Engineer: The target is a tyrosine recombinase from Enterobacteriaceae.

Target sequence: MNRLLDIDINDPLAVRDRAMLEVMYGAGLRLSELVGLDIKHLDLESGEVWVMGKGSKERRLPIGRNAVAWIEHWLDLRDLFGSEDDALFLSKLGKRISARNVQKRFCRMGHQTRAE

Starting minibinder sequence: SDEIEELKRQIRDVKARMLKLERKYAQMVEEGKSTETQFKGIGFLYEHAARDLASLQRQLAAAQAAAAQ

This is the structural model for those sequences.
Amino acid sequence: MNRLLDIDINDPLAVRDRAMLEVMYGAGLRLSELVGLDIKHLDLESGEVWVMGKGSKERRLPIGRNAVAWIEHWLDLRDLFGSEDDALFLSKLGKRISARNVQKRFCRMGHQTRAE
Amino acid sequence: SDEIEELKRQIRDVKARMLKLERKYAQMVEEGKSTETQFKGIGFLYEHAARDLASLQRQLAAAQAAAAQ
């Protein structure tokens, strides 16, 4: 159901969290890889991200159309933070979001989803 | 105590973030180039910060009351 998405579409933190979820599951990223993404690691025209793999090799990974759409929406709202940080995903303070913060956000989202 | 000082630090940080959001809002109004979604979005960020501030202020008051016993 898209009703929860409509409620969240204007909340930058909710849009960020959804974009993180779509990218992590769409590309199969480890949490450390997700929080390590910079804006330059995106290729939205090709629908890919690249990450530093084992042995310091870069991997280009498809992320799917849903992830691309949520990243585009997030990038529009990301500007509101006024951040000079390279990180794709920002904390409330406009700095690279920590893995611990992401874990807390995903746990909260899971509890709310299960209660429905 | 360490708990009270940490709460005071967090309150200062939230207040600083709210001031940055107020300045960003004023800039958006003056420039006249922001979308409706962006205006609603900054409102959400401000409300998130306001809720954080209220919660931290309640926690500080409780910690200070506990320390006075």

Analyst: All structures and outcomes here are computed predictions, not measurements.

Engineer: I42, in the binder's second helix, only grazes the target's L80. Is I42T expected to increase affinity?

Analyst: No, a decrease is expected, so the starting design remains the template, the best design so far. T42 still grazes L80. The binder's T37 gains a contact with target L77, but its M28 and Q38 come away from L80. A small polar side chain may be a poor neighbour for that leucine.

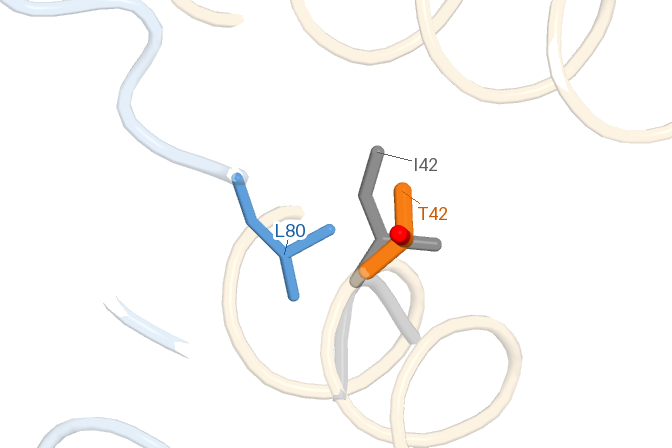
I42T beside target L80, with the old side chain in gray, the new one in orange and target residues in blue. Throughout, dashed lines are the polar contacts of just the one model drawn; the text follows the consensus of the predictions, so the two can differ.

Engineer: The binder's L45, also in helix 2, nestles against the target's P12, L13, L80 and F81. How does L45E affect recognition of the target?

Analyst: Predicted recognition suffers badly, and L45 stays. No reliable bound arrangement emerges, so there are no new contacts to describe. The likely problem is the cost of stripping water from a charged glutamate to bury it among nonpolar side chains.

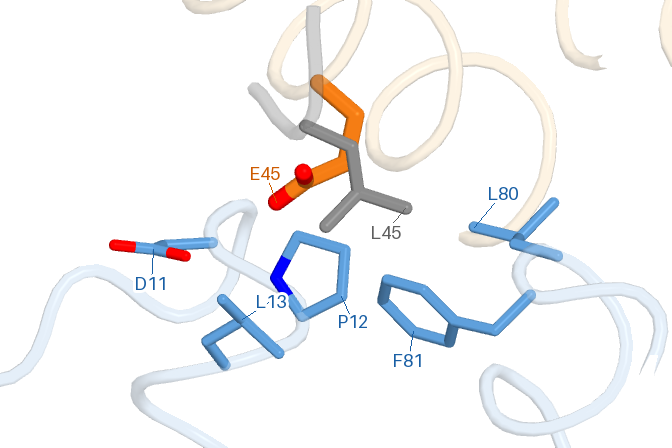
L45E with target residues D11, P12, L13, L80 and F81.

Engineer: T35 sits in a binder loop and just brushes the target's D76. Does T35I weaken or strengthen the grip?

Analyst: It greatly weakens the predicted grip and is dropped. The binder can no longer be placed on the target with confidence. So faint a contact doesn't explain this, though threonine's hydroxyl might help shape the loop leading into helix 2.

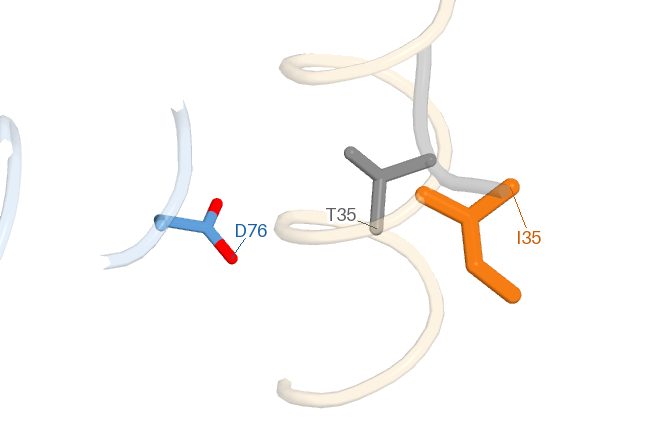
T35I beside target D76.

Engineer: F44, in binder helix 2, lies against N10 and D11 in a target loop. Does F44R weaken the interaction?

Analyst: No, the modelled interaction is essentially unaffected, and the template is unchanged. R44 keeps the D11 contact and forms a salt bridge with target D8, but it leaves N10, and the binder's Q38 loses its packing against target L80. The gains and losses may cancel.

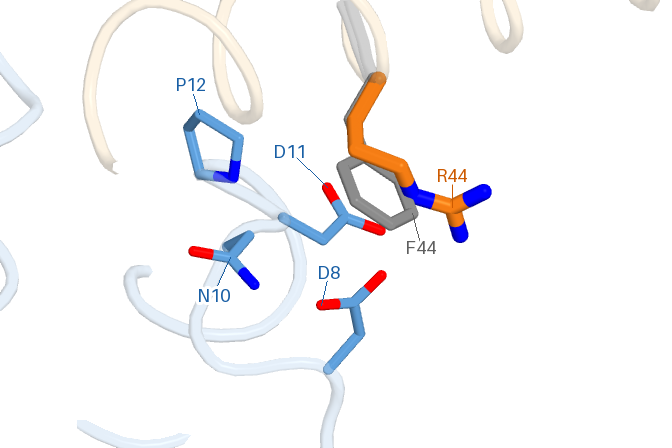
F44R with target residues D8, N10, D11 and P12.

Engineer: The binder's K40, in helix 2, rests against target N10. With K40F, would the binder hold on more firmly?

Analyst: No, less firmly, according to the prediction, so K40 stays. F40 still meets N10, and the binder's T37 picks up target L77, so the contacts don't account for the decline. Lysine's charge may suit this polar loop, where the target's D8 and D11 lie, better than an aromatic ring does.

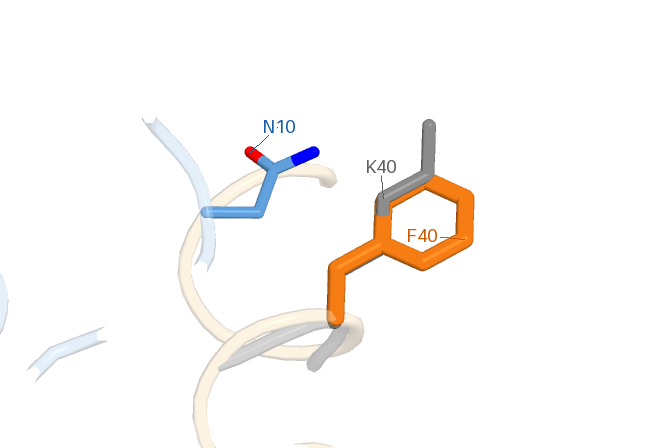
K40F beside target N10.

Engineer: Back to the binder's F44, which touches target N10 and D11. Would the F44L variant lose grip?

Analyst: No, its grip is predicted to tighten, and F44L enters the template. L44 touches the same residues, while the binder's I42 now settles against target L80. The smaller side chain perhaps lets helix 2 seat more closely.

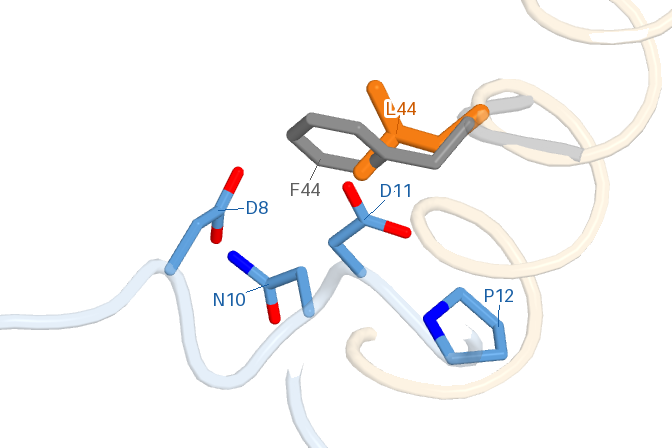
F44L with target residues D8, N10, D11 and P12.

Engineer: H48, in binder helix 2, hydrogen-bonds to target D11 and lies against both D11 and L13. Is H48D expected to raise affinity?

Analyst: Yes, an increase is expected, and the template now carries F44L and H48D. D48 gives up the histidine's contacts for a salt bridge with target K92, which already pairs with the binder's D52. Another negative charge beside that lysine seems to be worth more than the contacts surrendered.

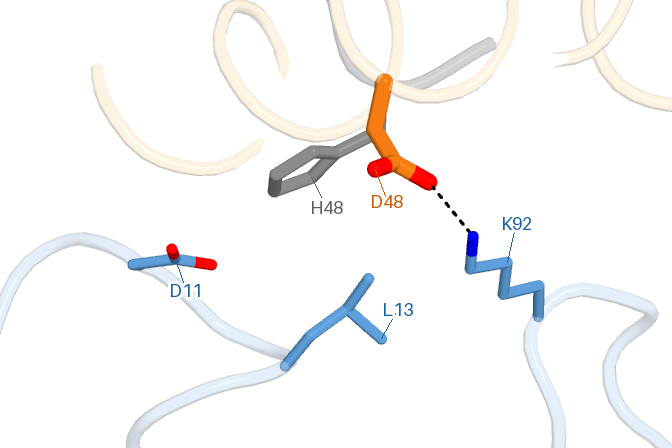
H48D with target residues D11, L13 and K92.

Engineer: The binder's K40 still leans on target N10 in this template. What does K40M do to recognition?

Analyst: Recognition suffers in the prediction, and the edit is left out. M40 keeps the N10 contact, so again the contacts offer no explanation. Methionine is long and flexible like lysine but uncharged, which, together with K40F, suggests that the positive charge matters near the target's acidic loop.

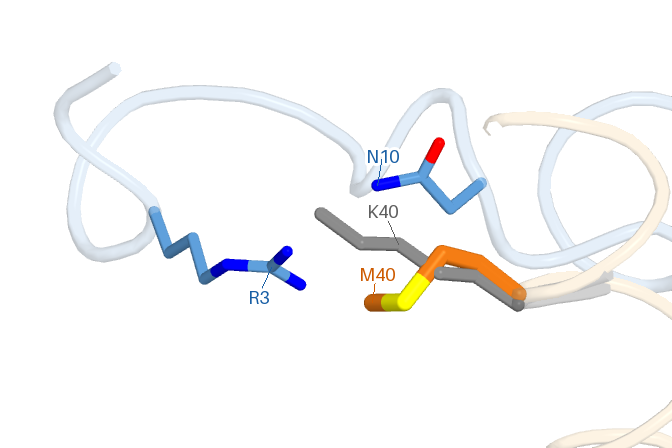
K40M with target residues R3 and N10.

Engineer: Q38, in binder helix 2, hydrogen-bonds to the backbone of target D76 and packs against L80. Does Q38I strengthen or weaken the hold?

Analyst: It weakens the computed hold sharply, so Q38 is kept. Isoleucine's side chain cannot make that hydrogen bond, and it scarcely reaches L80. Helix 1 is affected too: the binder's R17 leaves target L93, and its K20 loses both a hydrogen bond to the backbone of target F81 and a contact with G82. Replacing a polar anchor with a branched side chain may shift the whole binder.

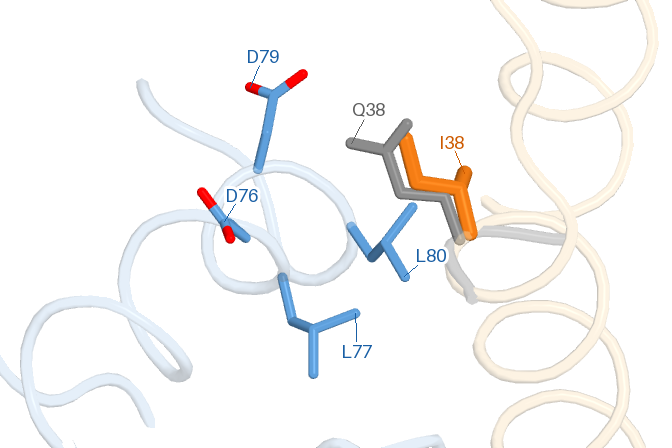
Q38I with target residues D76, L77, D79 and L80.

Engineer: The binder's L44 contacts target N10 and D11. Does restoring phenylalanine, with L44F, weaken the interaction?

Analyst: No, the predicted interaction is about the same, and the template keeps L44. F44 spreads across the target's D8, N10, D11 and P12, while binder R17 slips off target L93 and binder Q38 off target L80. Leucine was favored before H48D, so its advantage appears to depend on the residue one helical turn away.

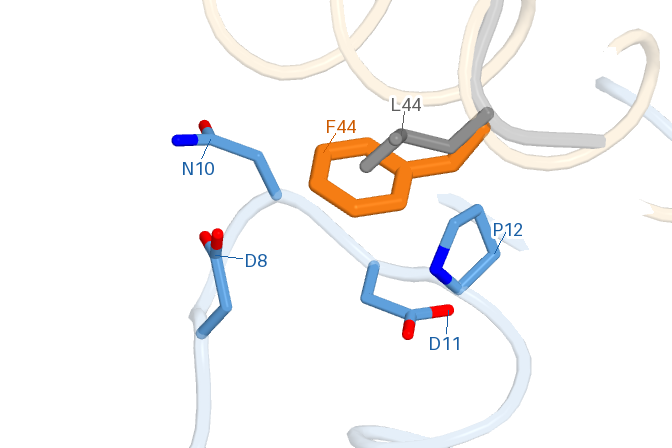
L44F with target residues D8, N10, D11 and P12.

Engineer: The binder's I42 now sits against target L80. Would I42M give a firmer hold?

Analyst: No, the modelled hold is about as firm as before, and I42 stays. M42 also rests on L80, so one nonpolar side chain can apparently stand in for another here.

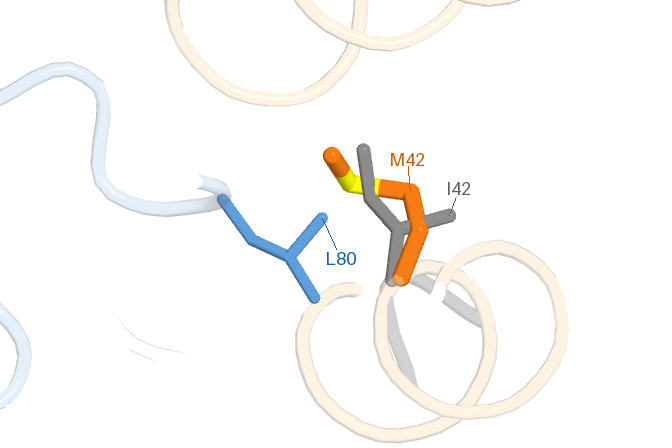
I42M beside target L80.

Engineer: K24, in binder helix 1, forms a salt bridge with target D79 and touches L80. Would the K24H variant lose grip?

Analyst: Yes, its grip is expected to loosen, so K24 remains. H24 still touches L80, but the salt bridge is gone. Binder K20 also loses its hydrogen bond to target F81, and binder Q38 its packing on L80. Binder R17 moves away from the like charge of target K92, evidently too small a relief. Histidine, shorter and mostly neutral, is probably a poor partner for D79.

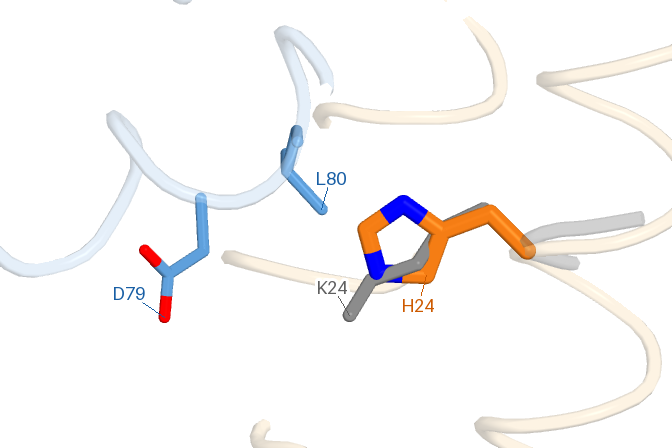
K24H with target residues D79 and L80.

Engineer: Back to the binder's Q38, with its hydrogen bond to the target's D76 backbone and its contact with L80. Is Q38L expected to increase affinity?

Analyst: No, a decrease is expected, and the template stands. L38 packs against L80 but makes no hydrogen bond. Binder K20 loses target F81 and G82, and binder M28 loses L80. Both nonpolar replacements do worse than glutamine, which points to the hydrogen bond. Leucine may cost less than isoleucine because it retains its own L80 contact and fits a helix better.

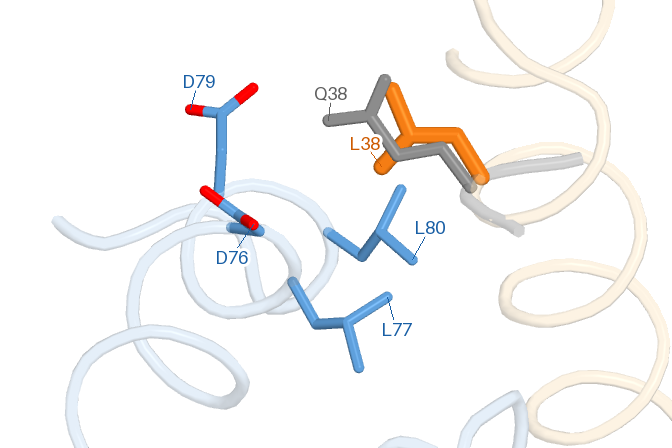
Q38L with target residues D76, L77, D79 and L80.

Engineer: R17, in binder helix 1, lies against the target's K92 and L93, with its positive charge close to the lysine's. How does R17F affect recognition?

Analyst: Predicted recognition improves, and R17F joins the template. F17 keeps both contacts and also reaches target F81. Binder V14 now meets L93 and binder T37 meets target N10, although binder K20 loses its hydrogen bond to the F81 backbone. The ring probably helps both by removing charge repulsion and by covering nonpolar surface.

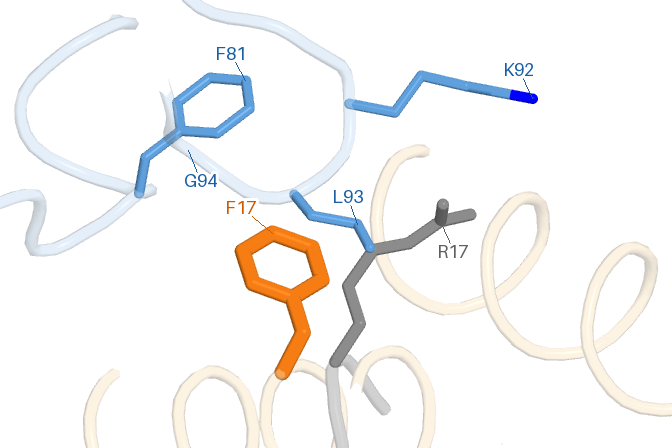
R17F with target residues F81, K92, L93 and G94.

Engineer: The binder's D48 has its salt bridge with target K92. Does D48W weaken the interaction?

Analyst: Yes, it weakens the computed interaction, so D48 is retained. W48 finds no stable partner on the target. Binder T37 also comes off target N10, and binder L45 off target L13. The lost charge pair is a likely cause, and tryptophan's bulk may disturb nearby packing.

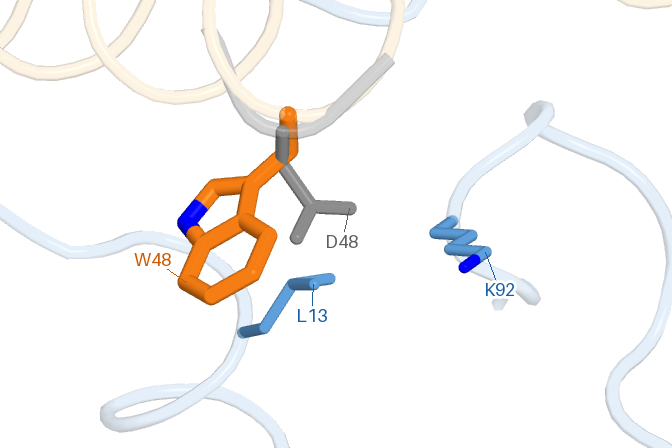
D48W with target residues L13 and K92.

Engineer: The binder's I42 rests on target L80. With I42A, would the binder hold on more firmly?

Analyst: No, about as firmly as before in the prediction, and the template keeps I42. A42 still contacts L80, although binder F17 loses its packing on target K92 and binder Q38 on L80. With alanine and methionine both tolerated, threonine's trouble may have been polarity rather than size, though that edit was made in an earlier template.

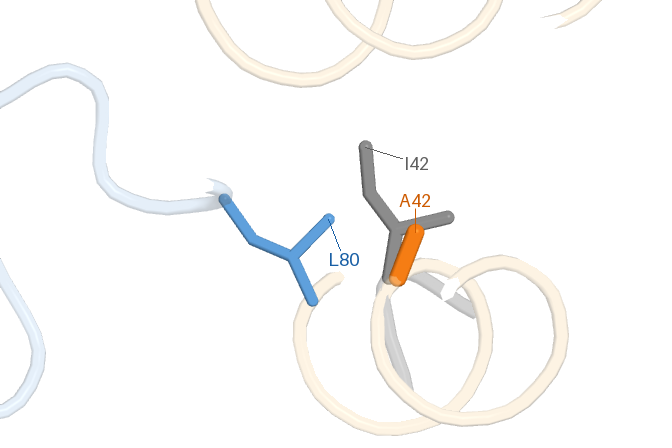
I42A beside target L80.

Engineer: Which design is best overall?

Analyst: The one carrying R17F, F44L and H48D. It is predicted to bind far better than the starting design, and its interface is modelled with confidence.

Final sequence: SDEIEELKRQIRDVKAFMLKLERKYAQMVEEGKSTETQFKGIGLLYEDAARDLASLQRQLAAAQAAAAQ

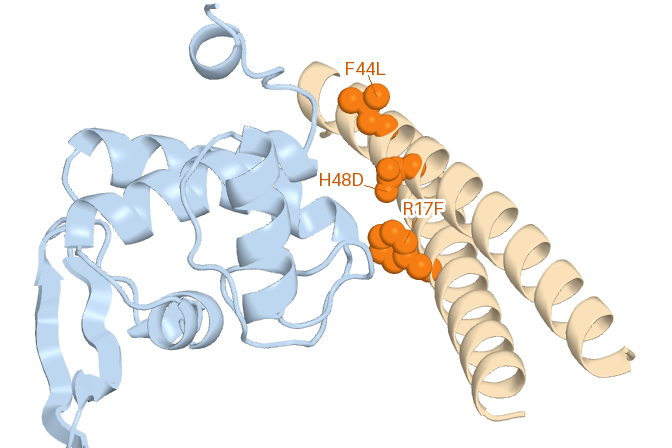
The whole final complex, with the target in pale blue, the binder in pale orange and the side chains changed by R17F, F44L and H48D as orange spheres.

Engineer: What does this target want from a binder?

Analyst: The predictions favor a nonpolar centre, with binder L45 against the target's P12, L13, L80 and F81, extended by binder F17 over the target's F81 and L93. Around it they favor matched polar partners: binder D48 and D52 for target K92, binder K24 for target D79, and binder Q38 for the backbone of target D76. Lysine is preferred at binder position 40 and threonine at 35, for less certain reasons. Binder position 42 accepts nonpolar side chains of different sizes, and 44 is fairly tolerant, with leucine's advantage depending on context.

The edits predicted to do most harm put a charge in the nonpolar centre or isoleucine at binder position 35 or 38. The predictions also argue against giving up the salt bridges at binder positions 24 and 48, placing threonine at 42 or a nonpolar residue at 38 or 40, and leaving a positive charge beside the target's K92.